# Interface substitutions in a nanobody against a Fulvivirga tRNA methyltransferase

The starting design was a 119-residue nanobody, modelled with all three CDR loops and part of its framework against tRNA (guanosine(18)-2'-O)-methyltransferase from Fulvivirga. All structures and binding outcomes here were computed, not measured.

Target: MDRTSVRLLNFFAEYVTDHKKVLVEKVLSQRTRHLTLVLEDIYQPQNASAVVRTCEGFGLQDLHVIEGRHHYELNPRVVHGASKWIDIIKYSGRPNNTATCYNHLREKDYTILATSPESNGLSIYDVDVKDKIALVFGTEKYGITDYAKQHADGLVTIPMYGFTESYNISVSAAICTSILAQKLFTSDVKWELSNDEKLKLKLEWYRKVVHRSEILEKEFLKSLDED

Starting binder: EVQLQESGGGLVQAGGSLRLSCAASGRTFSIKRMGWFRQAPGKEREFVAEILWSDGSTYYADSVKGRFTISRDNAKNTVYLQMNSLKPEDTAVYYCAARSWERQPKRYWGQGTQVTVSS

Computed backbone of the complex, before any changes:
């Protein structure tokens, strides 16, 4: 983070209560990018909103959303403002948005695991969390695309013991996240954000907490130029 | 298990070219994708380029697009990185990396080869 951004962070801190600062530090210490979720062509706002809330609650900082034929939307009553605190990376307007997302994940050194009801996938309980993981979920009706399946590094499943062959997508995401997050947070893997990542997020979150932060930021930056 | 052997690093003047090679051996049938990362002193390792084993699709970091080309030789289980128009900021240790899948995902690294671009 550059010098100006550090000075701006310290400036905004003057407008944040000590209680809020402590809460922000606690939440930042529990955030990770080691595990991330990917939603392919999700069209029901209720499902999308539930997944956002799941990510925020488990401390997953990034959520990737691939638009297919459907527009991505959130339901405010379901999300309860959780989208404010995580980074939603949207992939749209390209010939193959799934390919664009997968390339971005590979550049960030993720293992791409696609969820599928197929019986030959690796059980979610057996997934190793040593390397960074991106879990890909598709629609309830059609699942993930053939492209997403074929270009993933592998397939994972939730073991099923009844007549039910699949869960609602938001339930599947919560189950998989709960299992992998628990493994990750109890492991010796370095899952925490770097200090630089934490500072960048803290500045972003302070901008969202501080009343009229855009005006205050503009005035602060002007004062630096005068000095 | 997969073993990766890199070669082709060295010292080159800015604007010059180098070609890196990485030969894979062992259980190479399990390879899903293979490519290159680099790490400059005091910096984190960063992605450079990758090729998917199944269909030959290629992917590049923005910083190298148009200058670097990744390719492969299926018969030799080898990937190449042709690096053209080299800049001093390309100076790094270049690591070959492979991802494989049998029953679990596995990640393999080569030993690294030094590329130094003098101005």
């Amino acid at each position: 983070m550059d010098r100006t951004s550090v000075r701006l962070l310290n400036f905004f801190a003057e407008y944040v209560t000590d209680h809020k600062k402590v809460l922000v530090e606690k939440v930042l210490s529990q955030r990770t990018r080691h595990l991330t979720l990917v939603l392919e062509d999700i069209y029901q706002p209720q499902n999308a909103s539930a997944v956002v809330r799941t990510c925020e609650g488990f401390g997953l900082q990034d959520l990737h959303v691939i638009e297919g034929r459907h527009h991505y939307e959130l339901n405010p009553r379901v999300v309860h403002g959780a989208s404010k605190w995580i980074d939603i990376i949207k992939y749209s307007g390209r010939p193959n948005n799934t390919a664009t997302c997968y390339n971005h994940l590979r550049e960030k050194d993720y293992t791409i695991l696609a969820t599928s009801p197929e019986s030959n996938g690796l059980s979610i309980y057996d997934v190793d969390v040593k390397d960074k993981i991106a879990l890909v979920f598709g629609t309830e009706k059609y699942g993930i695309t053939d492209y997403a399946k074929q270009h993933a590094d592998g397939l994972v499943t939730i073991p099923m013991y009844g007549f039910t062959e699949s869960y609602n997508i938001s339930v599947s995401a919560a189950i998989c996240t709960s299992i992998l997050a628990q493994k990750l947070f109890t492991s010796d893997v370095k899952w925490e954000l770097s200090n630089d990542e934490k500072l960048k997020l803290k500045l972003e979150w302070y901008r969202k907490v501080v009343h009229r932060s855009e005006i205050l930021e503009k005035e602060f930056l002007k004062s630096l130029d005068e000095d | 298990e997969v073993q990766l052997q890199e070669s082709g690093g060295g010292l080159v003047q800015a604007g010059g070219s180098l070609r890196l090679s990485c030969a894979a051996s062992g259980r190479t049938f399990s390879i899903k994708r293979m490519g290159w990362f680099r790490q400059a002193p005091g910096k984190e390792r960063e992605f450079v380029a990758e090729i998917l084993w199944s269909d030959g699709s290629t992917y590049y970091a923005d910083s190298v697009k148009g200058r670097f080309t990744i390719s492969r030789d299926n018969a030799k289980n080898t990937v190449y990185l042709q690096m053209n128009s080299l800049k001093p900021e390309d100076t790094a240790v270049y690591y070959c990396a492979a991802r494989s899948w049998e029953r679990q995902p596995k990640r393999y690294w080569g030993q690294g080869t030094q590329v130094t671009v003098s101005s």

Residues are numbered sequentially along each chain, without an antibody scheme. In the binder's CDR1, K32 and R33 met target D153. Its CDR2 reached target N103, R106 and H151, while framework F37 and F47 rested on target D109 and E107. In CDR3, R99 and R107 paired with target D109, and W101 covered a patch around target L113 and L122.

Each candidate was built on the template, the best design at that point.

## Candidate 1: R99F

Binder R99 formed a salt bridge with target D109 and hydrogen bonds with its backbone and T111. With phenylalanine there, predicted affinity decreased sharply. F99 lay against target T111 and D153, and binder R33 lost its hydrogen bond to the target Y110 backbone. The ring's packing apparently could not repay the lost polar contacts here.

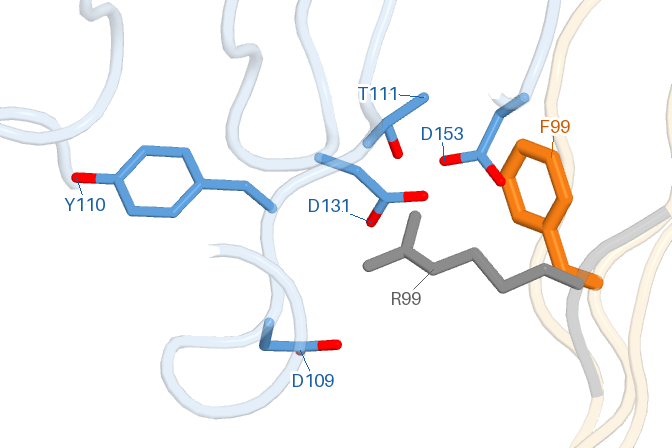
R99F near target D109, T111 and D153, with the old side chain gray, the new one orange and target residues blue. Dashes in these pictures mark polar contacts in a single prediction; a bond that most other predictions lack is treated as absent in the text.

## Candidate 2: R99W and R107K

Both binder arginines had paired with target D109. The candidate came out ahead in the prediction and became the template. W99 only grazed the target, but K107 bridged target D109 and D131. Binder E50 gained a salt bridge to target R106, and binder Y59 and Q104 gained hydrogen bonds. Engaging both loop aspartates may have helped, although this comparison did not separate the substitutions.

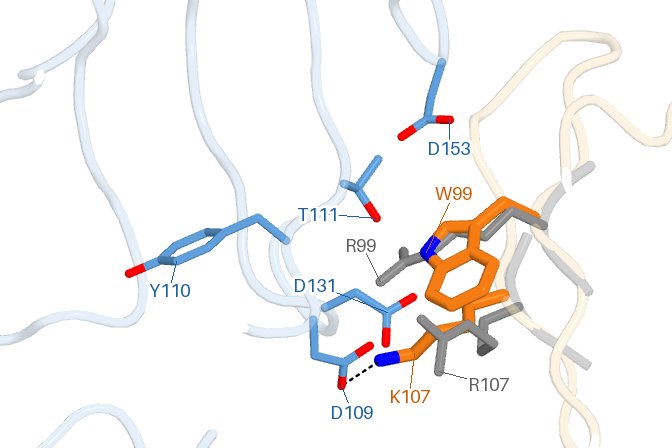
R99W and R107K near target D109, T111 and D131.

## Candidate 3: W99K and K106S

Binder W99 had brushed target D109, Y110, T111 and D153, while binder K106 had no lasting contact. This pair was predicted to be strongly deleterious. K99 hydrogen-bonded to target T111, but binder K107 lost its bridge to target D131, and binder Q104 its bond to the target D128 backbone. Either substitution might have disturbed CDR3.

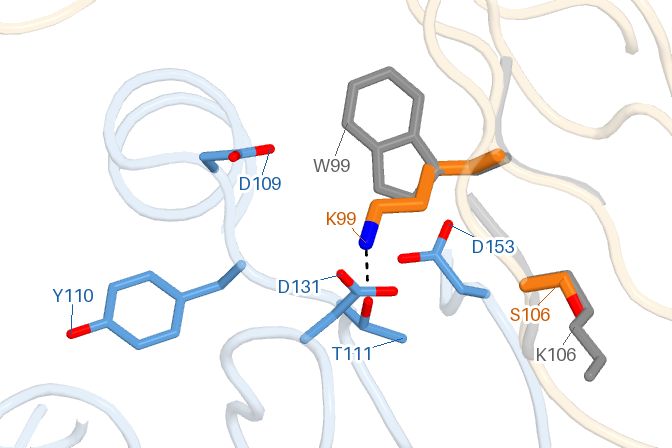
W99K and K106S, with target D109, T111 and D131.

## Candidate 4: K107R

Arginine returned in place of binder K107, which had nestled against target D109 and D131. The result was expected to be a much weaker binder. R107 kept both salt bridges but lost the packing against target D109, and binder Y59 and Q104 lost hydrogen bonds. Since charge was unchanged, lysine probably fitted this version of the loop better.

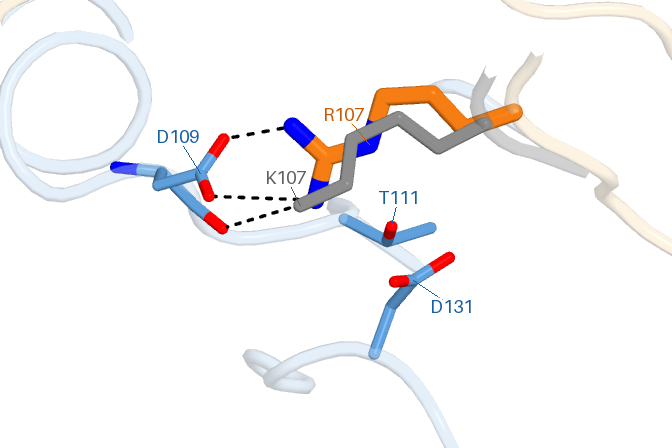
K107R beside target D109 and D131.

## Candidate 5: Y59S

In CDR2, binder Y59 leaned on N103 and E107 of a target helix and hydrogen-bonded to the latter. Serine came out behind in the prediction. S59 scarcely reached either residue, suggesting that a hydroxyl on so short a side chain was insufficient.

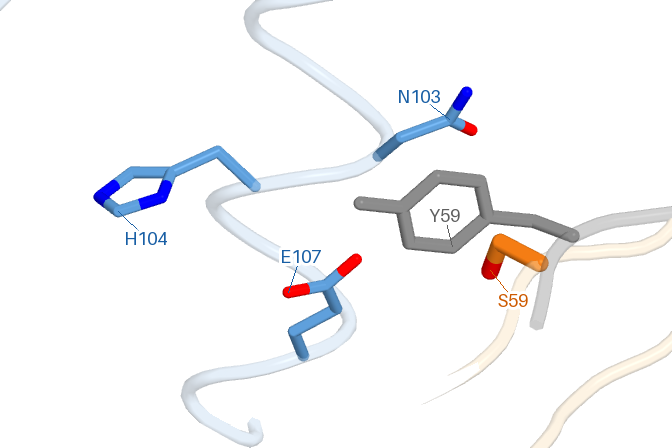
Y59S beside target N103 and E107.

## Candidate 6: Y59E

Glutamate replaced the same binder tyrosine beside target N103 and E107. Predicted affinity decreased greatly. The nanobody shifted: E59 hydrogen-bonded to target Y147, framework E44 and R45 formed new salt bridges, and CDR1 lost contacts with target Y110 and D153. Repulsion from target E107 plausibly disfavored the original pose.

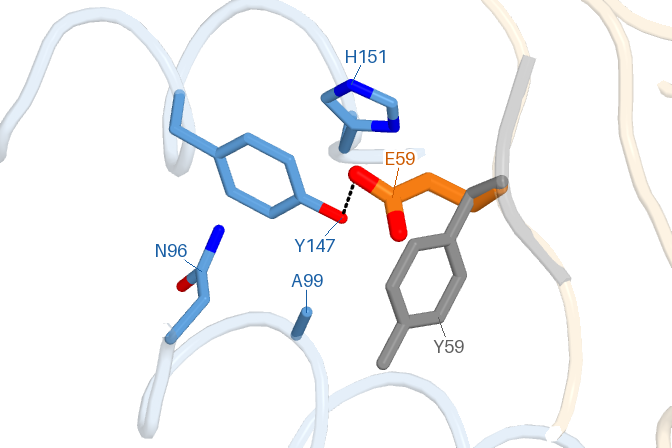
Y59E near target Y147 and H151, with the old binder laid onto the new pose.

## Candidate 7: E50P, P105V and K107H

Binder E50 had paired with target R106, binder P105 had touched target T111 and L113, and binder K107 had bridged target D109 and D131. The candidate came out far behind in the prediction. It could not be placed reliably, so its contacts were unknown. Removing charged partners and changing proline's backbone constraints could both have contributed.

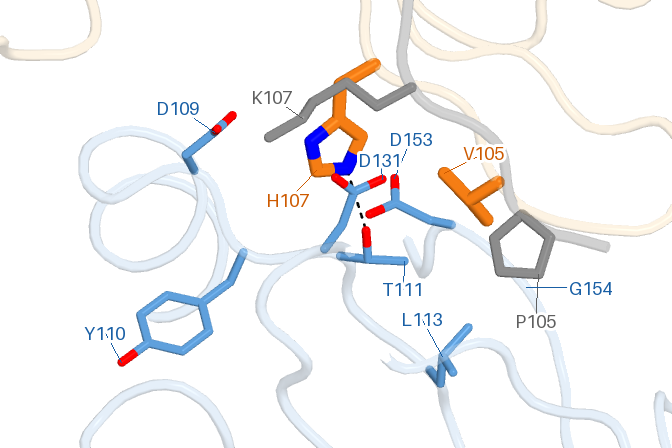
K107H and P105V, with target D109, T111, L113 and D131.

## Candidate 8: Y59H

Histidine replaced binder Y59 against target N103 and E107. The substitution was predicted to be beneficial and was carried into the template. H59 retained the packing and the hydrogen bond to target E107. A polar ring seemed to suit this helix, but the contacts did not explain histidine's advantage.

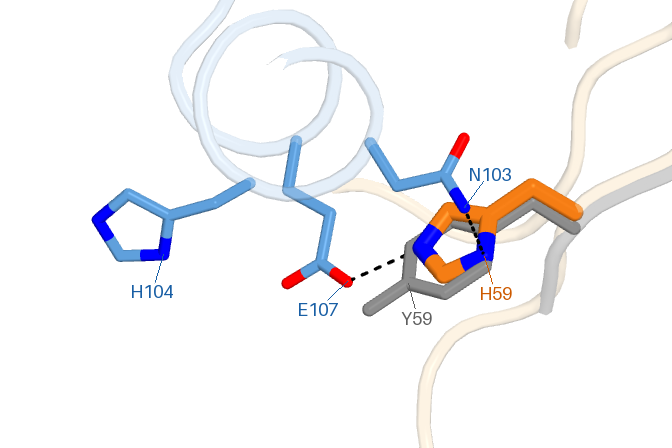
Y59H beside target N103 and E107.

## Candidate 9: L52D and Q104R

Binder L52 had rested on target R106 and H151, while binder Q104 hydrogen-bonded to the target backbone at D126 and D128. Together, the substitutions decreased predicted affinity. D52 formed a salt bridge with target R106; R104 touched target L122 and kept only the D126 bond. The new ion pair may not have offset the lost leucine packing and backbone bond.

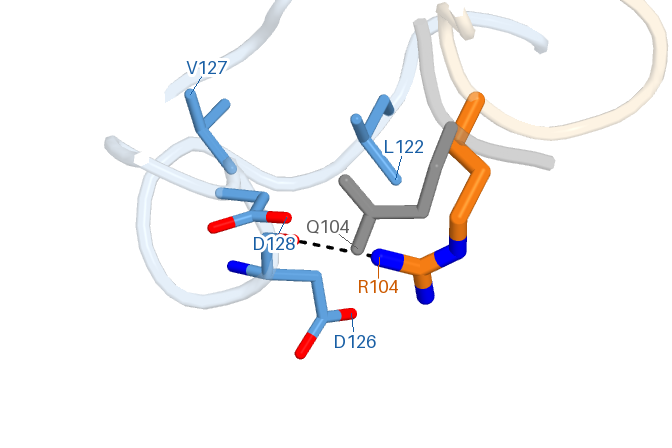
Q104R near target L122, D126 and D128.

## Candidate 10: W99K, W101Y and K107R

In the binder's CDR3, W99 had sat loosely near target T111, W101 had covered target L113, L122 and G154, and K107 had bridged target D109 and D131. The combination was expected to be a stronger binder and became the template.

K99 hydrogen-bonded to target T111 and formed a salt bridge with target D131. Y101 touched only target G154. R107 paired with target D109 while its backbone bonded to target D131, and binder Q104 gained contact with target L122. W99K and K107R had each appeared in losing candidates, so their value probably depended on their neighbors. None of the three could be credited alone.

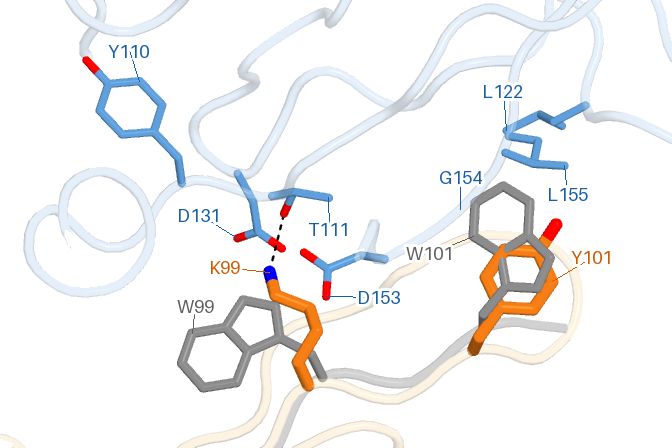
W101Y and W99K near target T111, D131 and G154.

## Candidate 11: K32N and R33W

Binder K32 had lain against target D153. Binder R33 had paired with that aspartate and bonded to the target Y110 backbone, despite the nearby positive charge of target R106. Predicted affinity decreased steeply, and no dependable pose emerged. Losing these contacts, or accommodating a bulky indole, may have outweighed any relief from repulsion.

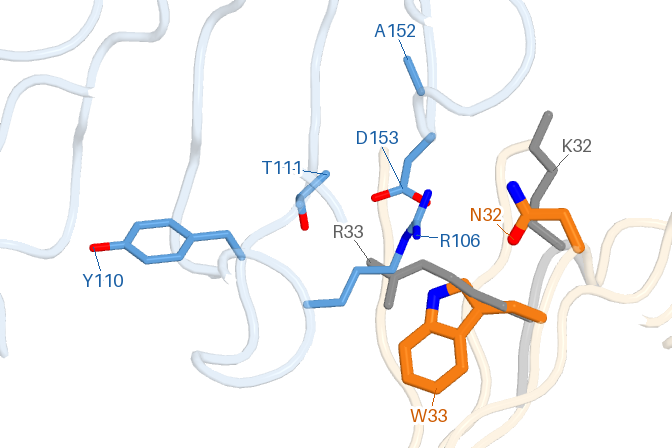
R33W and K32N laid onto the earlier design's pose, near target R106, Y110 and D153.

## Candidate 12: L52F and K99Y

Binder L52 had touched target R106, and binder K99 had engaged target T111, D131 and D153. The aromatic pair was predicted to be deleterious. F52 reached target R106 and H151, Y99 hydrogen-bonded to target D109, and binder R107 gained a bridge to target D131. These gains perhaps fell short of replacing lysine's contacts.

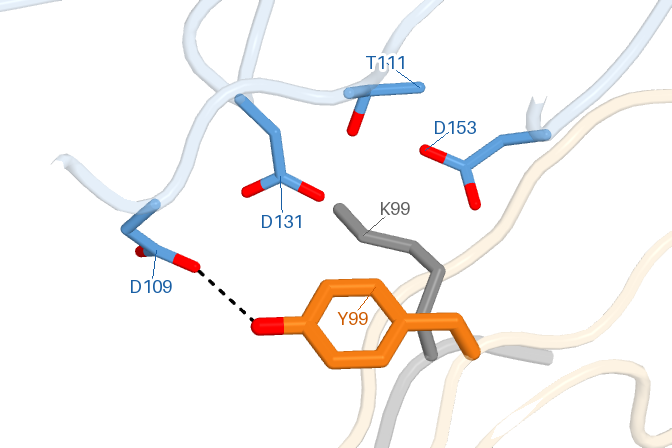
K99Y near target D109, T111 and D131.

## Candidate 13: D55L and Y101H

Binder D55 had hydrogen-bonded to target H151, and binder Y101 had rested on target G154. In the prediction, this candidate came out far behind. Its placement was too uncertain to assign contacts. Leucine's side chain could not supply aspartate's hydrogen bond, but either substitution might have been responsible.

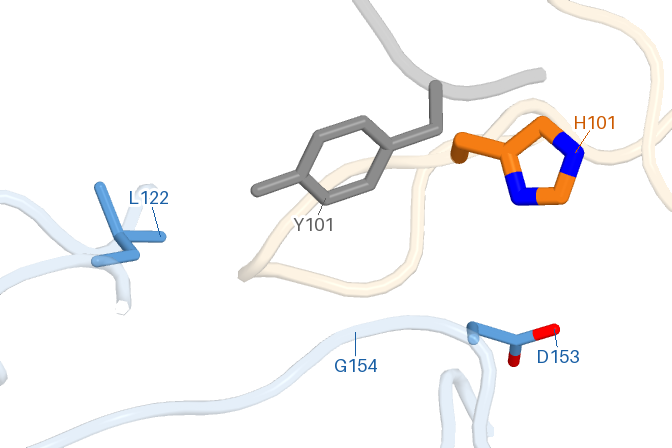
Y101H laid onto the earlier design's pose, near target L122, D153 and G154.

## Candidate 14: L52Q and K99S

Neutral polar residues replaced binder L52, against target R106, and binder K99, against target T111, D131 and D153. A weaker binder was expected. Q52 only skimmed target R106 and H151, and S99 hardly reached target D153. New packing by binder R107 and W109 apparently did not compensate for the looser fit.

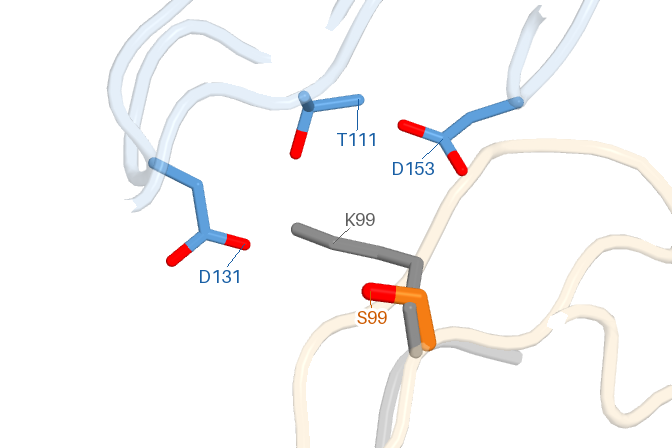
K99S near target T111, D131 and D153.

## The final design

Candidate 10 was the overall best, differing from the start by Y59H, R99K and W101Y; binder position 107 had returned to arginine. It was expected to be a much stronger binder than the starting design, and its interface was predicted with confidence.

Final binder: EVQLQESGGGLVQAGGSLRLSCAASGRTFSIKRMGWFRQAPGKEREFVAEILWSDGSTHYADSVKGRFTISRDNAKNTVYLQMNSLKPEDTAVYYCAAKSYERQPKRYWGQGTQVTVSS

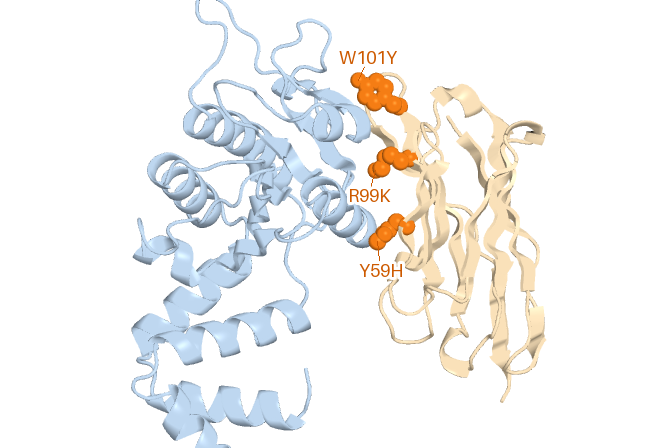
The final complex, with the target pale blue, the binder pale orange and side chains differing from the start as orange spheres.

## What this target wants from a binder

The predictions favored positive side chains facing the target's acidic loops: binder R33 at target D153, K99 at target D131, and R107 at target D109. The best CDR3 residues depended on one another, with K107 preferred beside W99, and R107 succeeding alongside K99 and Y101.

Along the target helices, they favored a hydrogen-bonding ring at binder position 59, preferably histidine, and designs retaining nonpolar L52 and acidic E50 and D55. Binder Q104 supplied an amide for the target backbone, while binder P105, Y101, F37 and F47 provided packing.

The predictions argued against serine or glutamate at binder position 59 and phenylalanine at 99. They also disfavored the combinations that replaced binder K32 and R33, E50 and P105, L52, or D55, although those positions were never tested alone. An added salt bridge did not ensure higher predicted affinity when existing packing or hydrogen bonds were lost.